# Shaping a minibinder against Gordonia Immunity protein 10

The target was Immunity protein 10 from Gordonia.

Target sequence: MITASYDRHVDLGCEVLVFIDSESGDCLQIQRDLPALVDPAAPGGADATGRYCLTTGVGAPVYDGIEEWRRRDDLFEFALTPRAARMFGGNPWLEFRITPIEGSTVDDIAEHLRRLVG

Starting minibinder: SKAELRAEIAHLRDEIKVYIVNLRFLKKFLQALANIPAGKGKKGKKAKKKAVKLMEKVGKKYEAVEEKLEEVEEQLAEAEAELANN

Folding the sequences together gives this model.
């Protein structure tokens, strides 16, 4: 059963990283527009796509809702802003222990997360 | 004004994208849960019961997101029609 998944939706121009608790069905989705072709010399070059957003799916997305994240082995931990925490019943701290999809590693998931969030 | 309407349309289109991506994931996850083979014995029955219960939770979430998507798509269509009438 997947507990972390990365996908690109080229037809929609965005990418998504999902963490899901396979016991409860609670999830954290992190979405961002795919980078446009960016002139490195232009103002705002590497960050031209704007911001990532968070969603659990039903409510309006929250932008820039992760204050800090870290990984210890296959465990991912997220410190959320108060606004983002309201999506999770006010809990400002989430933890997901993951088993990546076939062909992925925990390092691959961490790299996607670093690229999406920083 | 037209500027305000264009900004609303842009916002609605972004929101629709978020919901579509969410629905794609939820459908994939529901399919994965449905494909869990029924094991034999007490462990197999317990694992299947958990999967069915989780499918119900995720299915309700899928339906809720679907309803929200339909609502936002209708709002977008109304905004686009209003822009076209000016």
């Amino acid at each position: 059963m997947i507990t972390a998944s990365y996908d690109r939706h080229v037809d929609l121009g965005c990418e998504v990283l999902v963490f899901i608790d396979s016991e409860s069905g609670d999830c954290l989705q992190i979405q961002r527009d795919l980078p446009a072709l960016v002139d490195p010399a232009a103002p705002g070059g590497a960050d031209a796509t704007g911001r990532y957003c968070l969603t659990t799916g039903v409510g309006a997305p929250v932008y820039d809702g992760i204050e800090e994240w870290r990984r210890r082995d296959d465990l991912f931990e997220f410190a959320l802003t108060p606004r983002a925490a309201r999506m999770f019943g006010g809990n400002p701290w989430l933890e997901f222990r993951i088993t990546p999809i076939e062909g992925s590693t925990v390092d691959d998931i961490a790299e996607h997360l670093r690229r999406l969030v920083g | 004004s037209k500027a305000e309407l264009r900004a609303e349309i842009a916002h609605l289109r972004d929101e629709i994208k978020v919901y579509i991506v969410n629905l794609r994931f939820l459908k994939k996850f529901l399919q994965a849960l449905a494909n869990i083979p029924a094991g034999k014995g007490k462990k197999g029955k317990k694992a299947k019961k958990k999967a069915v219960k989780l499918m119900e939770k995720v299915g309700k979430k899928y339906e809720a997101v679907e309803e929200k998507l339909e609502e936002v798509e209708e709002q977008l269509a109304e905004a686009e029609a209003e822009l076209a009438n000016n």

Every structure and outcome here came from computational prediction, and none was confirmed by experiment.

## The first helix and the target's G57 loop

The first variant combined D14E, Y19K, I20L and I36T, and here's the deal: it was predicted to bind better. On the binder's first helix, Y19 had only grazed a target loop, whereas K19 hydrogen-bonded to that loop's backbone at G57, V58 and G59. Lysine's flexible, charged tip suits exposed backbone carbonyls. Binder E14 added a hydrogen bond to target Y63, L20 kept the contact with target L12, and T36, in a loop, made no lasting contact. Although binder N22 lost its hydrogen bonds, all four swaps went forward in the current lead.

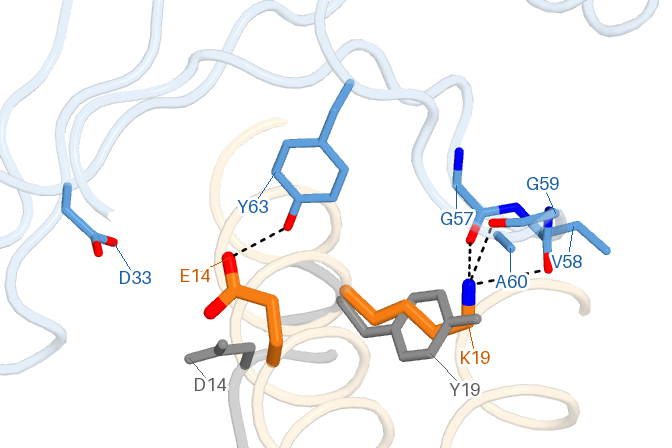
Y19K and D14E near target D33, Y63 and G57 to A60, with old side chains in gray, new ones in orange and target residues in blue. The close-ups each come from a single predicted structure, whose polar contacts are dashed; a bond that most other predictions lack is treated as absent in the text.

With V18D, L54D, V65I and E73K, the binder ranked far below the current lead in predicted binding. Binder V18 had nestled among target Q31, C53, T55 and P61. Aspartate found hydrogen bonds there but stayed snug only against T55, and burying its charge was probably costly. On the second helix, D54 and I65 also loosened contacts.

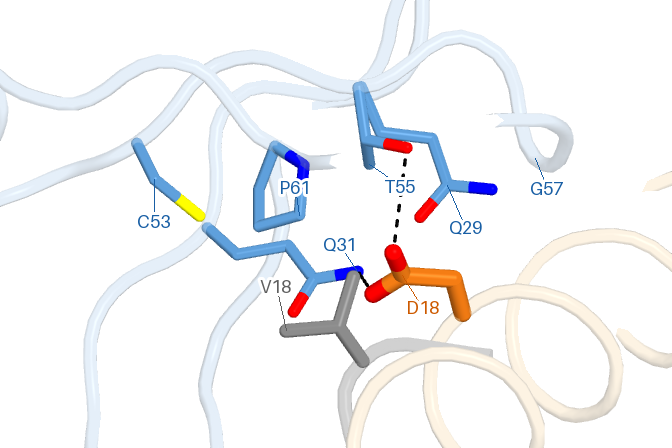
V18D among target Q29, Q31, C53, T55 and P61.

Honestly, the V18I, K19L, N22R and F25I variant looked like a wash in the prediction, so the lead stood. Binder I18 preserved most of valine's contacts, and I25 still reached target V18. L19 gave up the loop hydrogen bonds, but R22 bonded to target Q29 and the backbone of T56, which may have compensated.

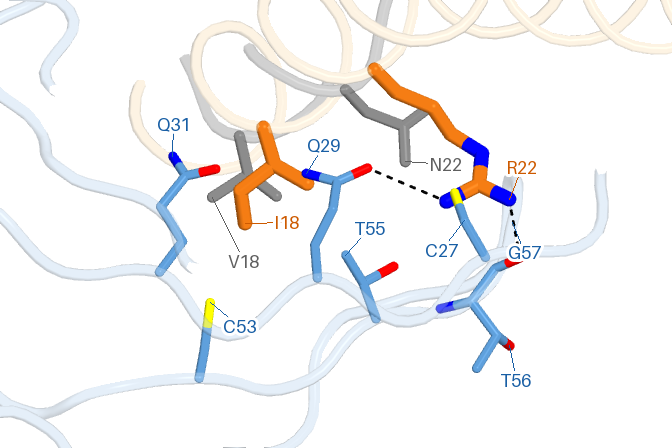
V18I and N22R near target Q29, C53, T55, T56 and G57.

## The middle of the first helix

The way I saw it, K19Y, V21A, F25A and F29W together were a large loss for predicted binding. Binder V21 had rested on target H9, C14, V16 and Q31, and F25 on target V18 and I20. The alanines hardly reached these surfaces, and Y19 dropped the loop bonds. Broader contact from W29 apparently could not make up for that.

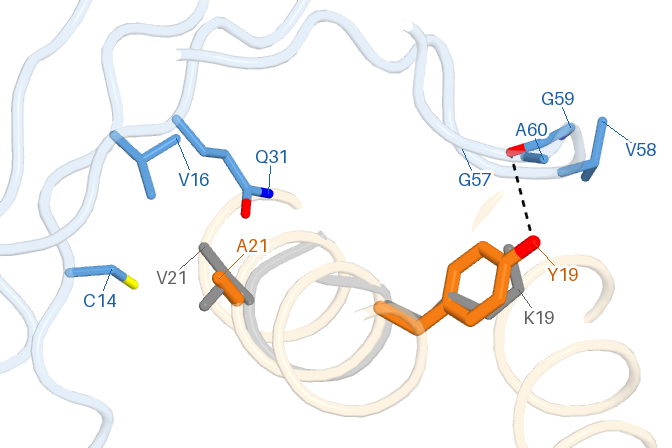
V21A and K19Y with target C14, V16, Q31 and G57 to A60.

Think of E15D, V21L, L54H and K61N as a predicted downgrade to binding. Binder L21 reached target L12 but left V16, while binder V18 lost its backbone hydrogen bond to target Q31. The longer leucine may have unsettled the helix, though it was not tested alone. On the second helix, H54 gained a hydrogen bond to target S22.

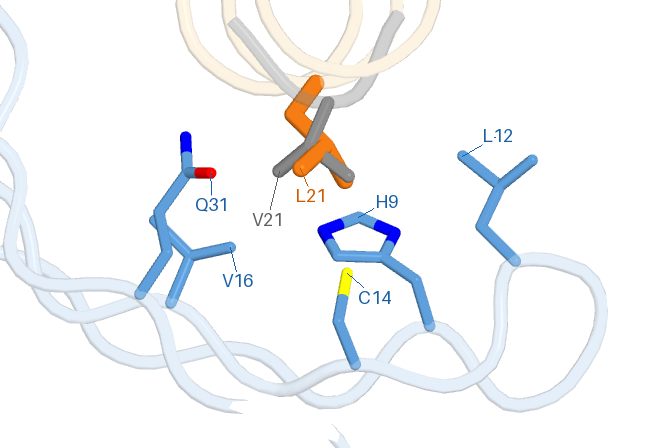
V21L beside target H9, L12, C14, V16 and Q31.

Given E14A, V21K, E56K and K57A, the binder was expected to bind far worse. No reliable bound arrangement emerged, so there were no new contacts to interpret. One plausible culprit was K21, a long, charged side chain where valine had fitted against target C14 and V16.

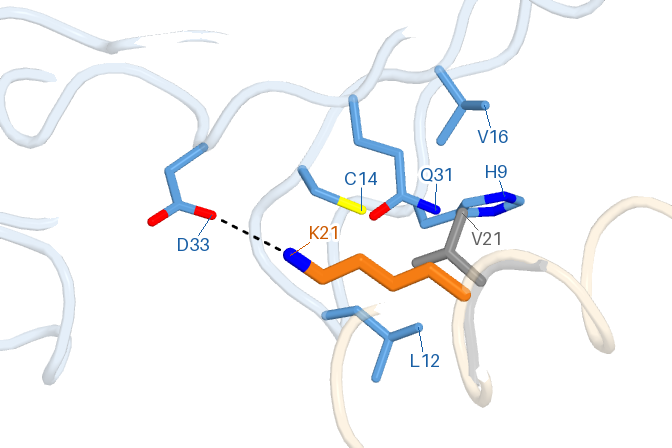
V21K with target H9, L12, C14, V16, Q31 and D33.

## The target's loops and the patch around T55

Next came E15T, K19A, K57R and K68E, and the deal here was weaker predicted binding. On the second helix, R57 hydrogen-bonded to the target backbone at E23 and S24, which K57 had only brushed, and E68 bonded to the backbone of target G59. But A19 lost all hold on the G57 loop, which perhaps outweighed those gains.

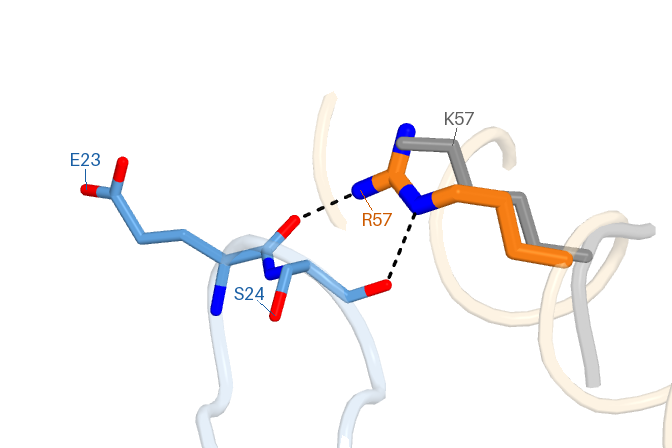
K57R beside target E23 and S24.

With V18F and K19L, predicted binding fell far below that of the current lead. Binder F18 touched the same target residues as valine but lost the backbone hydrogen bond to Q31, and binder V21 slipped off target C14 and Q31. L19 could not bond to the loop either. Since K19L had appeared in a neutral variant, suspicion fell mainly on the bulky ring at 18.

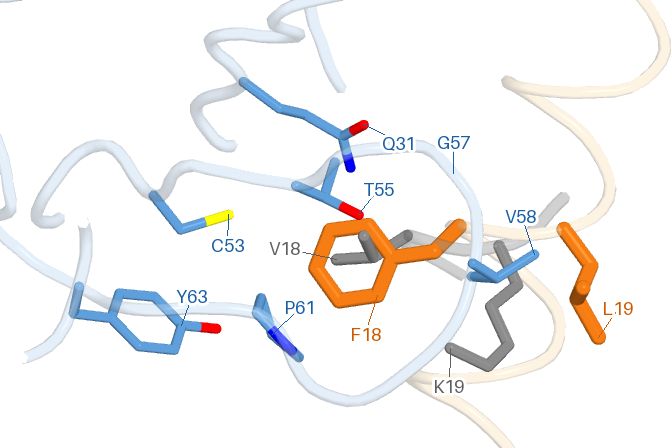
V18F and K19L near target Q31, C53, T55, G57 and P61.

## The target's strands around V16, V18 and I20

Honestly, F25I, K57Y, K61L and A64K looked like a big step backward for computed binding. Binder I25 traded target I20 for S5 and V16, and the second-helix swaps all gained contact. Meanwhile, binder R24 lost its hydrogen bond to target H9, and K19 its bond to target V58. The contacts did not clearly explain so large a drop.

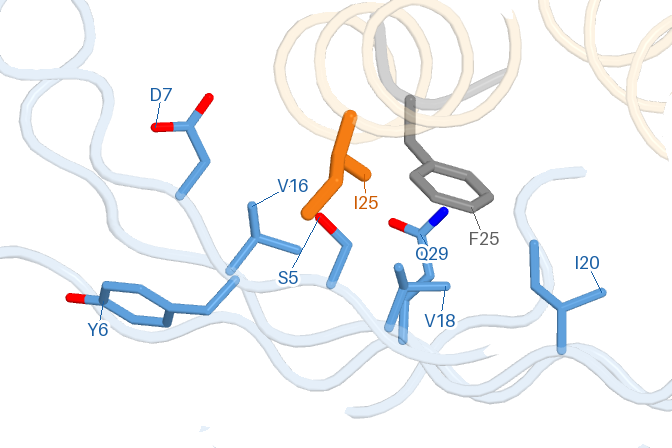
F25I over target S5, V16, V18 and I20.

As I read it, F25W with L54Y was a loss for predicted binding. Binder W25 kept target V18 and I20, reached C27 and hydrogen-bonded to S5. Binder Y54 lay against target G25, whereas leucine had touched S22. The larger rings may have fitted awkwardly, but the contacts showed no clear cause.

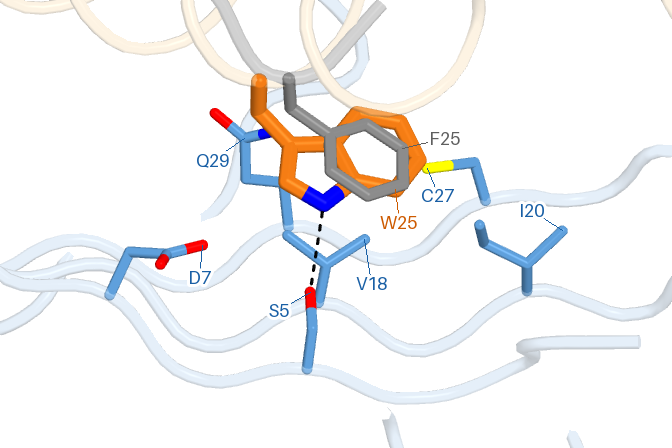
F25W with target S5, V18, I20 and C27.

Think of N22S and F25V as an upgrade to predicted binding. Binder N22 had leaned on target Q29 and G57, while the shorter S22 hydrogen-bonded to Q29. Binder V25 sat on target V16 and V18, where phenylalanine had covered V18 and I20. The smaller pair may have let the helix settle better, since binder E15 now met target A60, and K28 lay against target D7 and I101. This variant became the current lead.

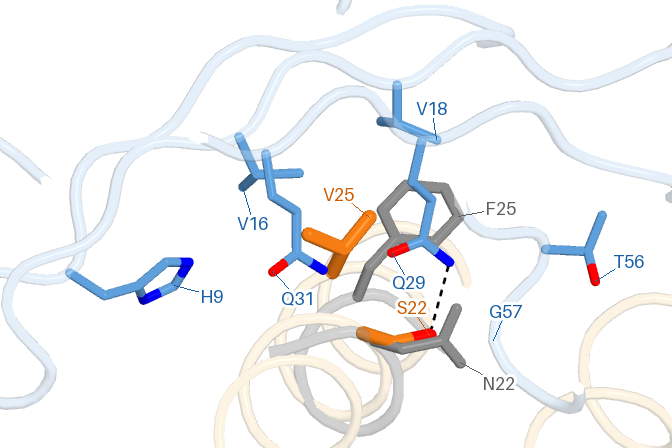
N22S and F25V near target V16, V18, Q29 and G57.

When given V25F and N35Q, the binder was predicted to bind worse. Binder F25 returned to target V18 and I20, and K28 lost its close fit against target D7 and I101. Position 35 made no lasting contact in either form, so the result suggested that valine suited position 25 better than phenylalanine.

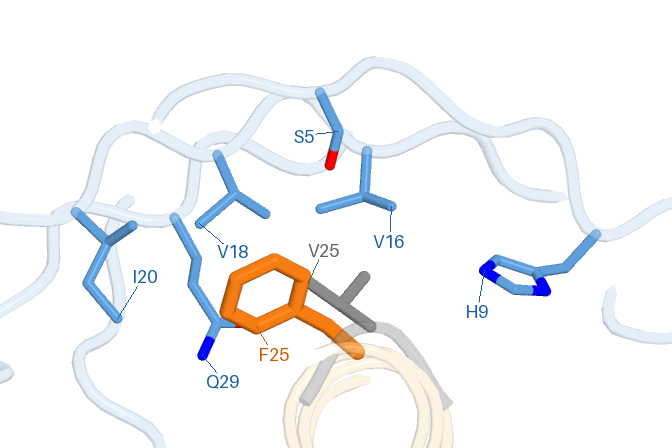
V25F over target V16, V18 and I20.

Here's the deal with E14D, K19Y, S22N and V25F: the variant was predicted to bind far worse. All four swaps restored starting residues. Binder D14 lost the hydrogen bond to target Y63, Y19 lost the loop bonds, and F25 left target V16. N22 regained a bond to the backbone of target G57, apparently too little in return.

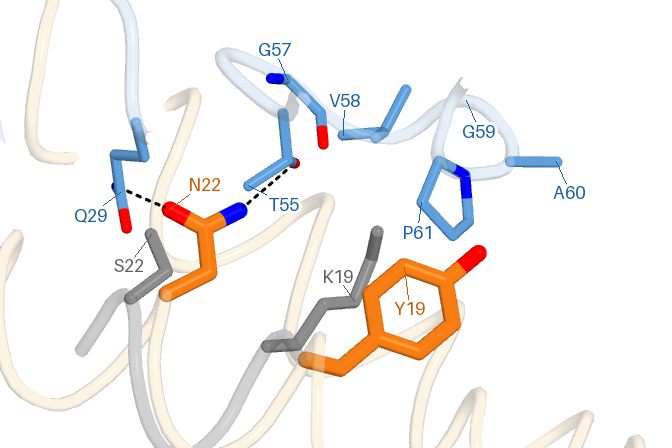
K19Y and S22N beside target Q29 and G57 to P61.

## Along the binding face of both helices

With V21Q, S22H, F29T and L54T, the design landed far below the current lead in modelled binding. It could not be placed on the target with confidence, leaving the cause uncertain. Binder V21, F29 and L54 had all offered nonpolar surface to the target and were now polar, while histidine may have crowded the spot beside target Q29.

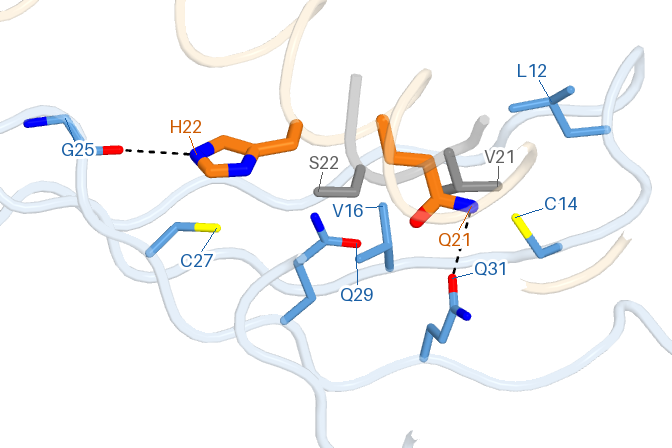
V21Q and S22H with target C14, V16, Q29 and Q31.

Frankly, V18S, K19M, L54N and K68L looked like a major step backward in the prediction. Binder S18 hydrogen-bonded to target T55 but gave up valine's close fit against Q31, T55 and P61. M19 only skimmed the loop, and N54 moved from target M1 and S22 to E23. The whole binder shifted, possibly because neighboring anchors at 18 and 19 had weakened together.

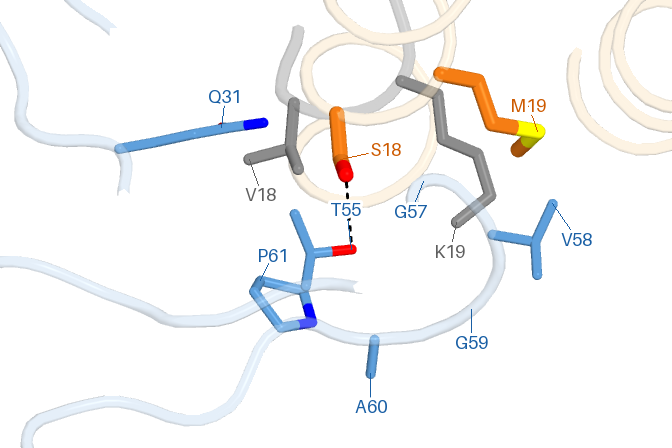
V18S and K19M near target Q31, T55 and G57 to P61.

To my eye, E14R with F29R was a non-event for predicted binding, and the lead stayed. Binder F29 had spread across target I2 to S5, V18 and I20, while R29 kept only I20. R14 lost the bond to target Y63 but removed a negative charge close to target D33. The effects may have cancelled, or both positions may simply have been tolerant.

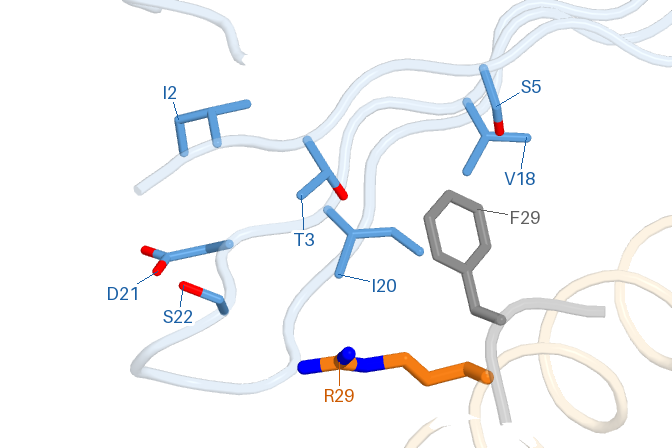
F29R beside target I2, T3, S5, V18 and I20.

Given K19L, K57A, K60E and V65T, the binder was expected to bind less well. Binder L19 again forfeited the loop bonds, and A57 lost lysine's bond to the backbone of target E23. Position 60 stayed clear of the target. T65 added a hydrogen bond to the backbone of target G57, which seemingly did not cover the losses.

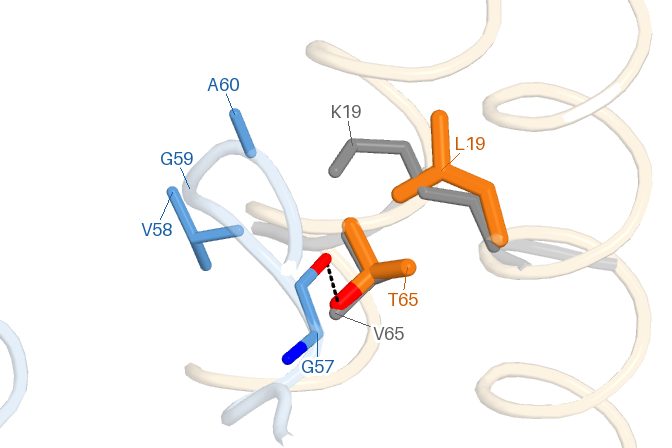
K19L and V65T along target G57, V58, G59 and A60.

## The whole interface

The best design overall was the N22S and F25V variant, which also carried D14E, Y19K, I20L and I36T. It was predicted to bind far better than the start, with a confidently modelled interface.

Final sequence: SKAELRAEIAHLREEIKVKLVSLRVLKKFLQALANTPAGKGKKGKKAKKKAVKLMEKVGKKYEAVEEKLEEVEEQLAEAEAELANN

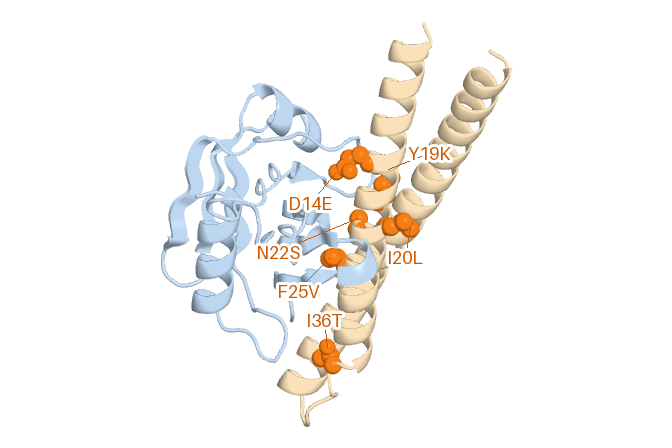
The final complex, with the target in pale blue, the binder in pale orange and side chains that differ from the start as orange spheres.

The predictions favored a first helix with compact, nonpolar side chains facing the target's strands: binder V18 against target Q31, T55 and P61, V21 against target C14, V16 and Q31, and V25 against target V16 and V18. Isoleucine at 18 appeared tolerable in one combination.

Around that core, they favored polar side chains with matching partners, notably lysine at binder position 19 for the G57 loop's backbone and, alongside V25, serine at 22 for target Q29. Binder K17 and R24 formed salt bridges with target D33 and D11, respectively, though neither was varied. Binder positions 14 and 29 accepted arginine as a pair, and extra contacts from the second helix never came with an improvement.

Because swaps came in groups, the warnings are inferences. The predictions disfavored variants with aspartate, serine or phenylalanine at binder position 18, any tested replacement for V21, or alanine or an aromatic ring at 25. Variants that gave up K19 also fell behind, except for one in which R22 bonded to the nearby target backbone. Above all, they favored a close, valine-sized fit on the strands with hydrogen bonds to the neighboring loop.